# Side-chain substitutions in a minibinder against a bacterial acetyltransferase

The target is the bacterial [ribosomal protein bS18]-alanine N-acetyltransferase.

Target sequence: MIIYREMVAFDLGAVQAMERAVYPDDAWSLAQFKEELAGVPRSRFYIVACEGQAIVGYAGIAITQDVADIHTLTVTPKYRRRGIGKELLRQIEGWAIEKGALSLMLEMRVENSEAEPLYEAAGYEAISERKHYYGTGVHAIIMKKMVHYEK

Starting minibinder sequence: DEEEDEEELRFALRLVYRRLFASRGSRPEFVARDVLEVAREFGMSLEEFVEEFRRYDPDSLDRLLAALEEALQ

Backbone model:
């Protein structure tokens, strides 16, 4: 059974360890995670996915004025393709929409074939490519989803 | 007009913001390059850019300043 709950400072050791395992060359530092949590709850929302006491995924989103930016969404490889990424995304989107976001955005590496289908299925569209964004030959894709509010 | 200029500035500020948070492996020199390019495009000093970014997202300001300090030393 996977439990989803807000990330707290006590989680950051385990979160950073998973971050380094999943992104060995470009992991966020512990300080970066602490800075993100300092914006909770005003401008940030961060959650973990747990099986028992083990963190198996996490996600975080920020809102600035009326645009939300997905900062991270990570599921450990062993737990991928079980709907955890979809549920993490649903929850951070829900927070941003409740906070009044009119659009949601993210950036990822162009060759991230696992994450791109997740966002496309959730209604995101690629709106830009930035060549060499992460260094020579490493490009980024920017994806965006508009939020519609019925009146 | 002024509303269109504010929207263009806000979009440019968001591009810098995304550099800070949107990718793993971002480097201080990429942040500084983006900041200086936006500042030049809008006729701003670096200090004026930083004040506009503070208005845009005060929670990210320390990360911006750290990147600029490292890149411009």
């Amino acid at each position: 059974m996977i439990i989803y709950r807000e990330m707290v400072a006590f989680d950051l050791g385990a979160v950073q360890a998973m971050e380094r395992a999943v992104y060995p060359d470009d992991a966020w530092s512990l300080a970066q995670f602490k800075e993100e949590l300092a914006g909770v709850p005003r401008s940030r929302f961060y959650i973990v996915a747990c099986e028992g006491q083990a963190i198996v995924g996490y996600a975080g989103i920020a809102i600035t004025q009326d645009v939300a930016d997905i900062h991270t969404l990570t599921v450990t490889p062993k737990y991928r393709r079980r709907g955890i990424g979809k549920e993490l995304l649903r929850q951070i989107e829900g927070w941003a929409i409740e906070k009044g976001a009119l659009s949601l955005m993210l950036e990822m590496r162009v060759e991230n074939s696992e994450a791109e289908p997740l966002y496309e299925a959730a209604g995101y569209e690629a709106i830009s490519e930035r060549k060499h964004y992460y260094g020579t030959g490493v490009h980024a894709i920017i994806m965006k989803k508009m939020v519609h509010y019925e009146k | 007009d002024e509303e269109e200029d504010e929207e263009e500035l806000r979009f440019a500020l968001r591009l810098v913001y995304r550099r800070l948070f949107a990718s793993r492996g971002s480097r201080p020199e990429f942040v500084a390059r983006d900041v200086l390019e936006v500042a030049r495009e809008f006729g701003m000093s670096l200090e004026e850019f930083v004040e506009e970014f503070r208005r845009y997202d005060p929670d990210s300001l320390d990360r911006l300043l750290a990147a600029l300090e490292e890149a411009l030393q």

Every structure and outcome here is a prediction, and none rests on a binding measurement.

Round 1. The binder substitution F21Y is inferior by the score to the starting design. F21, in helix 1, lies against the target's E36 and H71. Tyrosine adds only a hydroxyl group, which may be hard to accommodate there, but the variant has no reliable pose in which to check this. F21 stays.

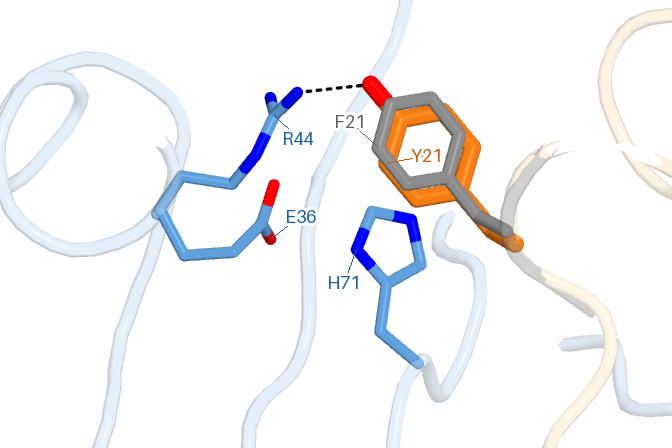
F21Y beside target residues E36, R44 and H71, with the old side chain gray, the new one orange and the target's residues blue. In every panel, a dashed line is a polar contact in that particular model; the text follows the consensus of the predictions, so the two can differ.

Round 2. R19E and A22N, both in helix 1, give an inferior design. The binder's R19 rests on the target's Y133 and hydrogen bonds to its backbone, while A22 grazes the target's E107 and Y133. The variant cannot be placed with confidence. Either the charge reversal or the larger side chain at 22 could be responsible, and neither is kept.

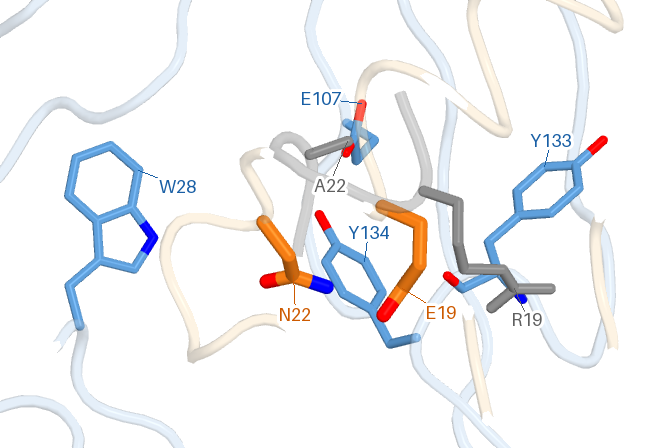
R19E and A22N with target residues W28, E107, Y133 and Y134.

Round 3. With S23V and R24K, in the loop after helix 1, the result is inferior and is discarded. The binder's S23 touches the target's Y134. R24 forms a salt bridge with the target's E19, hydrogen bonds to T72 and lies against Y23 and D26. Lysine retains the charge but lacks arginine's broad array of hydrogen bond donors. That may matter, although the pose is uncertain and valine could also contribute.

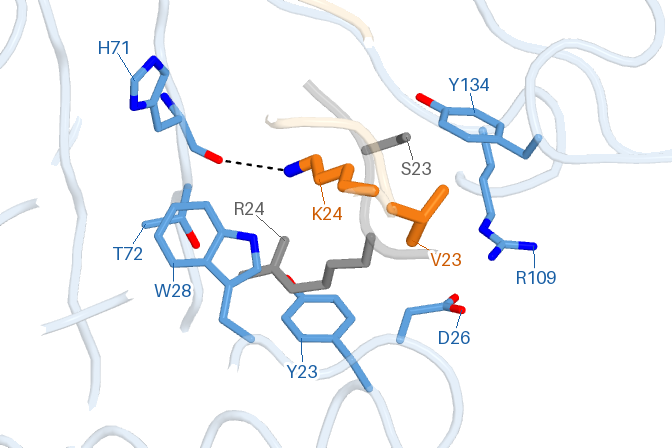
S23V and R24K with target residues including Y23, D26, T72 and Y134.

Round 4. Y17V and F21L leave the score about level, so the starting design stands. The binder's Y17 covers the target's D69 and H71 and hydrogen bonds to H71, whereas valine makes no lasting contact. L21 trades the ring's packing for a hydrogen bond from its backbone to the target's Q32. Neither helix 1 ring appears indispensable, though opposing effects could cancel.

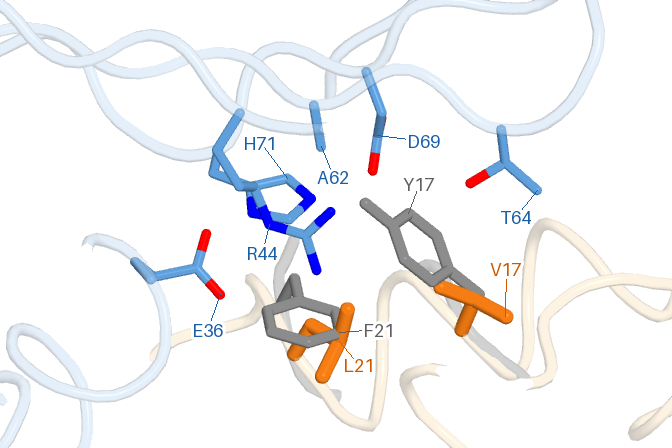
Y17V and F21L with target residues including E36, D69 and H71.

Round 5. The pair R10Y and S23R is comparable to the best design so far and is not adopted. In helix 1, Y10 gives up arginine's hydrogen bond to the target's Q65 and only brushes that region. The new R23 takes over the target's E19 and T72, while the binder's R24 pairs with D26 and comes near the positively charged R109. One arginine seems simply to replace another at the same site.

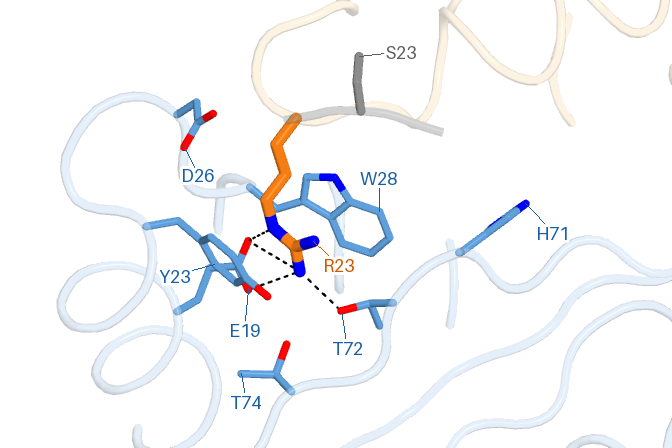
S23R with target residues including E19, Y23, D26 and T72.

Round 6. R18H with R24P is far inferior by the score, and both are dropped. The binder's R18, in helix 1, forms salt bridges with the target's D69 and E107 and lies along M105, L106 and I142. Two arginines that pair with target acids are thus removed together, and proline also restricts the loop backbone. No dependable pose emerges, and the loss cannot be divided between the substitutions.

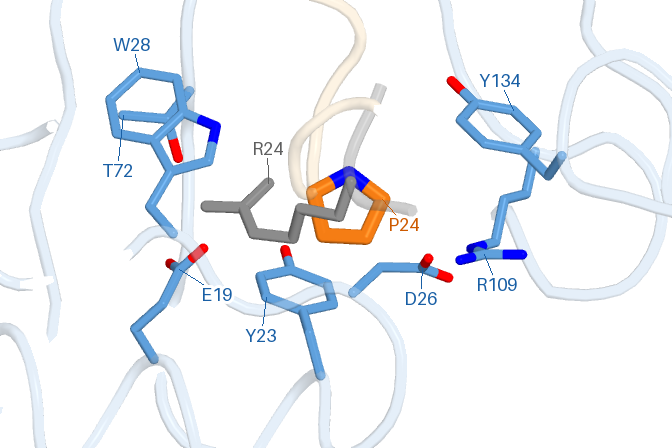
R24P with target residues including E19, Y23, D26 and T72.

Round 7. R14W proves superior by the score. The binder's R14, in helix 1, forms a salt bridge with the target's D69, touches V67 and hydrogen bonds to the backbone of T64. Tryptophan still engages D69, through a hydrogen bond, and also packs against the target's M105, L106 and I142. A broad ring probably suits this hydrophobic strand surface better than a charged group does. The binder's F11 also gains contact with I142, and R18 bonds to the backbone of E107. This becomes the best design so far.

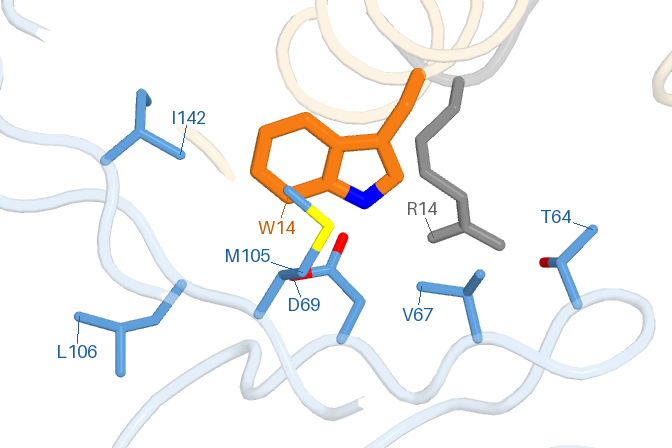
R14W with target residues T64, V67, D69, M105, L106 and I142.

Round 8. R63T, in helix 4, makes little difference to the score and is not retained. The binder's salt bridge with the target's E35 becomes a hydrogen bond from threonine, and the binder's Y17 gains a hydrogen bond to the target's R44. A neutral polar partner for E35 appears to be adequate.

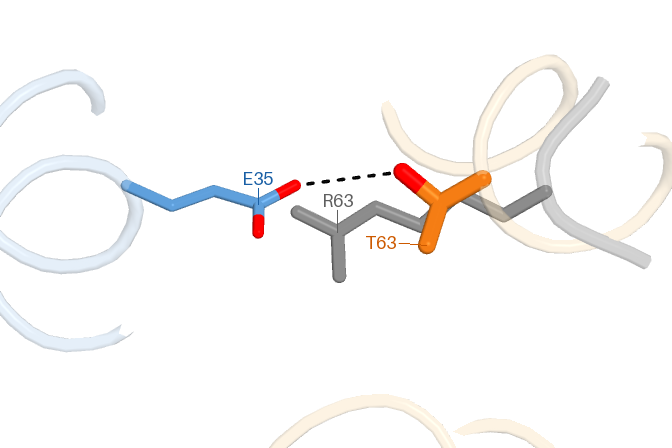
R63T beside target residue E35.

Round 9. The score is essentially unchanged by R55N, in helix 3. Both side chains only skim the target's Q65, so there is probably little to gain or lose at this peripheral position. R55 remains.

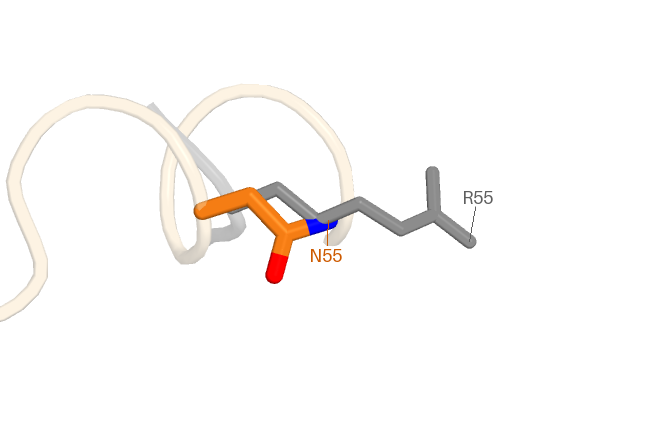
R55N, with no target residue near enough to be drawn.

Round 10. Y17F and A22M together are inferior to the best design so far. The binder's F17 rests on the target's D69 as tyrosine does. A22, however, now sits against the target's H71 with its backbone hydrogen bonded to W28, and M22 keeps neither contact, merely grazing E107. Methionine may be too large for this close approach, although the missing hydroxyl at 17 could contribute. Neither is kept.

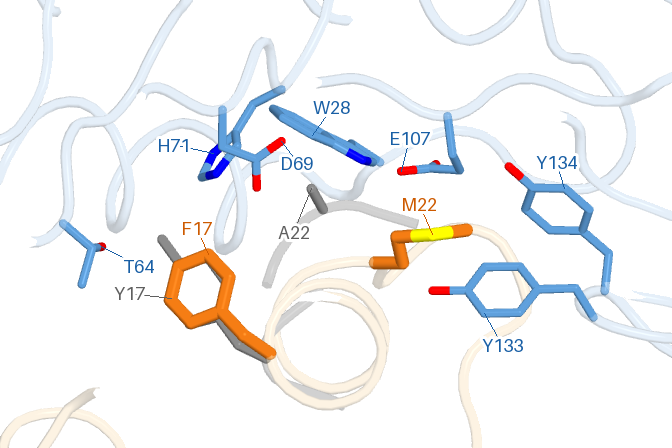
Y17F and A22M with target residues including W28, D69, H71 and E107.

Round 11. Combining Y17F with R24P gives an inferior design, which is set aside. The binder's F17 packs against the target's D69 and H71. P24 touches the target's D26, R109 and Y134 but cannot reproduce arginine's bonds to E19 and T72. The binder's A22 also loses W28 and H71, which F21 now contacts. The lost polar bonds are a plausible cause, though not an isolated one.

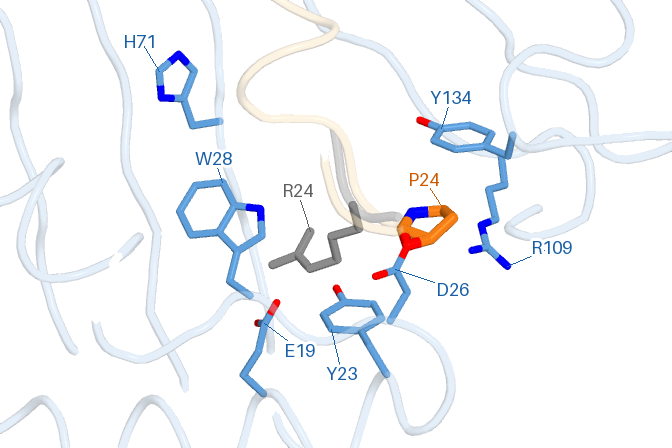
R24P with target residues including E19, D26, R109 and Y134.

Round 12. L15I with R24Y is inferior by the score and is not carried forward. In helix 1, the binder's L15 fits against the target's R130 and I142, which isoleucine, branched nearer the backbone, scarcely reaches. Y24 lies on the target's Y134 in place of arginine's contacts around E19. Both positions lose interactions, so either may account for the decline.

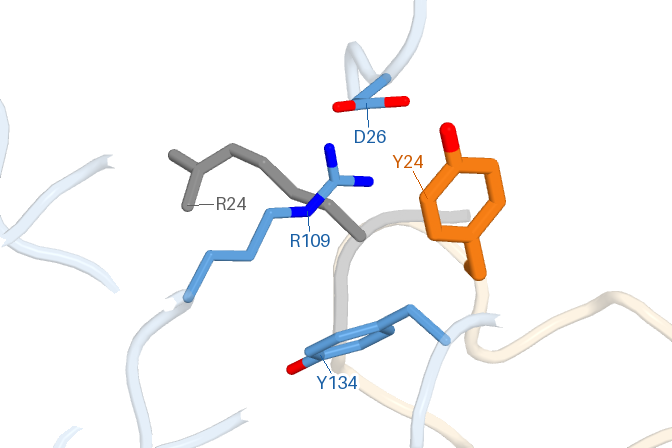
R24Y with target residues D26, R109 and Y134, the old binder being superimposed on the new pose.

Round 13. L15E and F30L yield a far inferior design, and both are rejected. Glutamate puts a charge where the binder's leucine meets the target's hydrophobic I142, albeit near R130. Leucine at 30 removes a helix 2 ring that lies against the target's Y134 and G135. Disrupted nonpolar packing is a reasonable inference, but there is no trustworthy pose to confirm it.

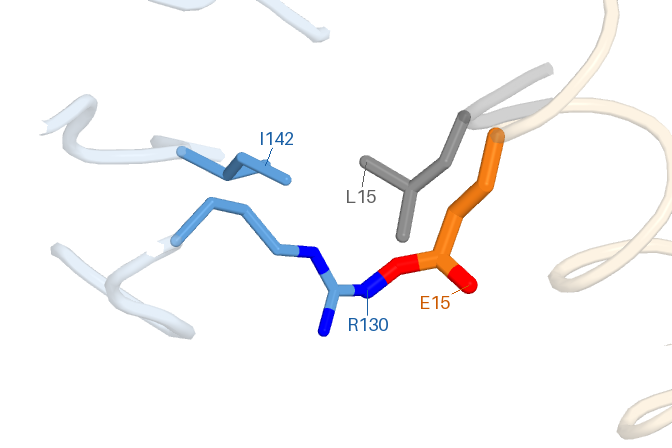
L15E with target residues R130 and I142.

Round 14. On its own, R24L is inferior to the best design so far. The binder's leucine touches the target's D26 and Y134, but the salt bridge to E19 and the hydrogen bond to T72 disappear. The binder's A22 again loses W28 and H71. This single substitution shows that R24 matters, probably because its long, charged side chain reaches polar partners and steadies the neighboring contacts. Arginine stays.

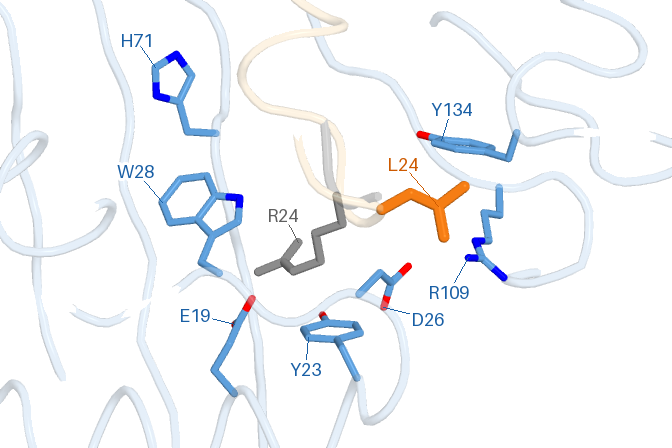
R24L with target residues including E19, Y23, D26 and Y134.

Round 15. R18H and R63K make a design that is far superior by the score, and both are carried forward. The binder's H18 replaces salt bridges to the target's D69 and E107 with hydrogen bonds to the same acids, and its compact ring may fit better between them. K63 preserves the salt bridge to the target's E35, and the binder's Y17 gains a hydrogen bond to R44. Neither substitution is tested alone, and the contacts do not explain the size of the gain. The contrast with round 6 suggests that R24P is the liability there, although the designs also differ at 14 and 63.

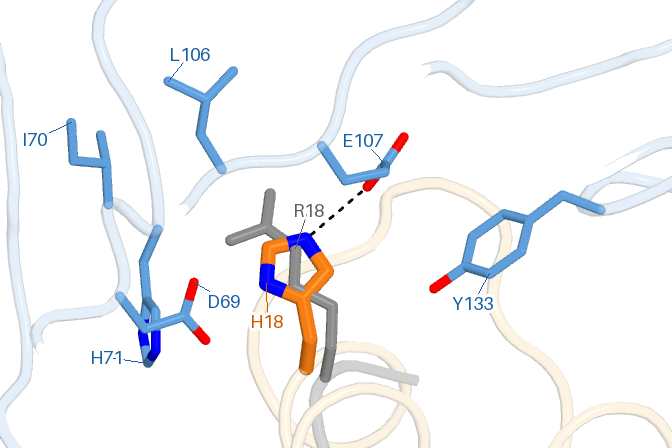
R18H with target residues including D69, I70, H71 and E107.

Round 16. With F21V and D57N, the design is superior to the best so far and replaces it. The binder's F21 packs on the target's E35 and H71 and bonds through its backbone to Q32, whereas valine makes only glancing contacts. N57, in the loop before helix 4, loosens the contact with the target's T64. Elsewhere, the binder's F11 and L15 gain packing on the target's S128 and R130, while F30 and Y56 lose contacts. A smaller residue at 21 may let helix 1 settle differently, but removing the charge at 57 could also help.

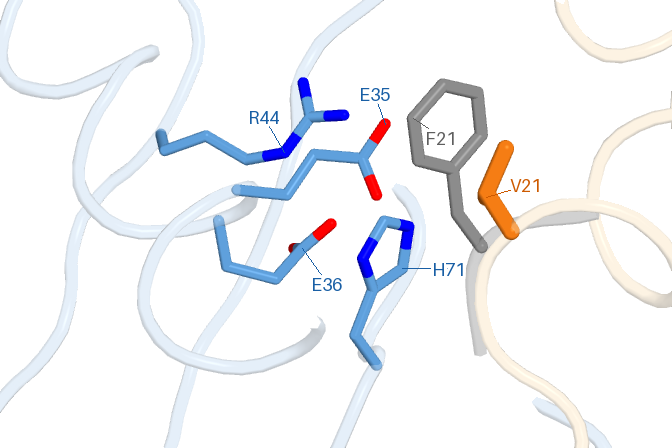
F21V with target residues E35, E36, R44 and H71.

Round 17. S23N with R24P is far inferior by the score and is discarded. The binder's S23 now hydrogen bonds to the target's E107 and Y133, but asparagine only rests on Y134. P24 touches the target's D26 and W28 without the bonds to E19 and T72. Losing the polar anchors at both loop positions probably explains the large decline.

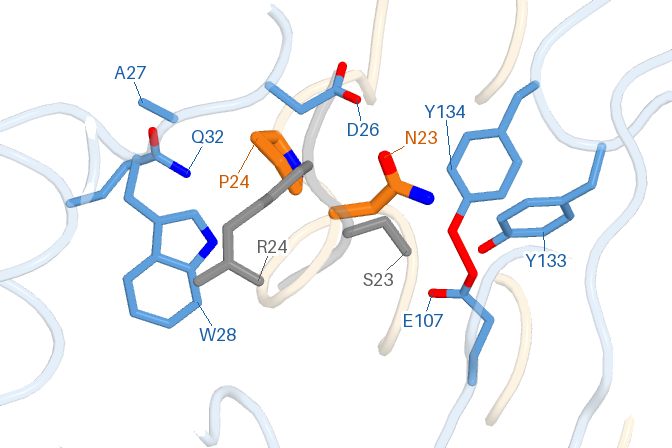
S23N and R24P with target residues including D26, W28, E107 and Y133.

The best design overall comes from round 16 and carries R14W, R18H, F21V, D57N and R63K. It is far superior by the score to the starting design, and its interface is predicted with confidence.

Final sequence: DEEEDEEELRFALWLVYHRLVASRGSRPEFVARDVLEVAREFGMSLEEFVEEFRRYNPDSLDKLLAALEEALQ

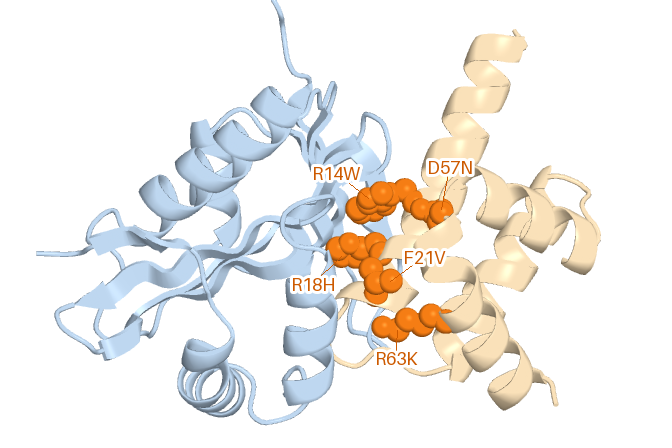
The final complex, with the target pale blue, the binder pale orange and the side chains that differ from the start as orange spheres.

The predictions favor a binder whose first helix lays hydrophobic side chains on the target's strands. A large aromatic residue at binder position 14 covers the target's M105, L106 and I142, supported by the binder's F11 and L15. Beside this patch, the target's D69 and E107 suit hydrogen bond donors, with histidine at 18 in the best design. The binder's R19 and S23 hold the target's Y133, and arginine at 24 reaches E19 and T72. Small side chains at 21 and 22 suit the approach to the target's H71. At the edges, the binder's R10, D59 and K63 pair with the target's D66, R42 and E35, although 63 also tolerates threonine.

The clearest thing to avoid is replacing R24, since every design that does so is predicted to be inferior. Tyrosine at 21 is also disfavored. On the weaker evidence of paired substitutions, so are acids at 15 or 19, larger residues at 22, and valine or asparagine at 23.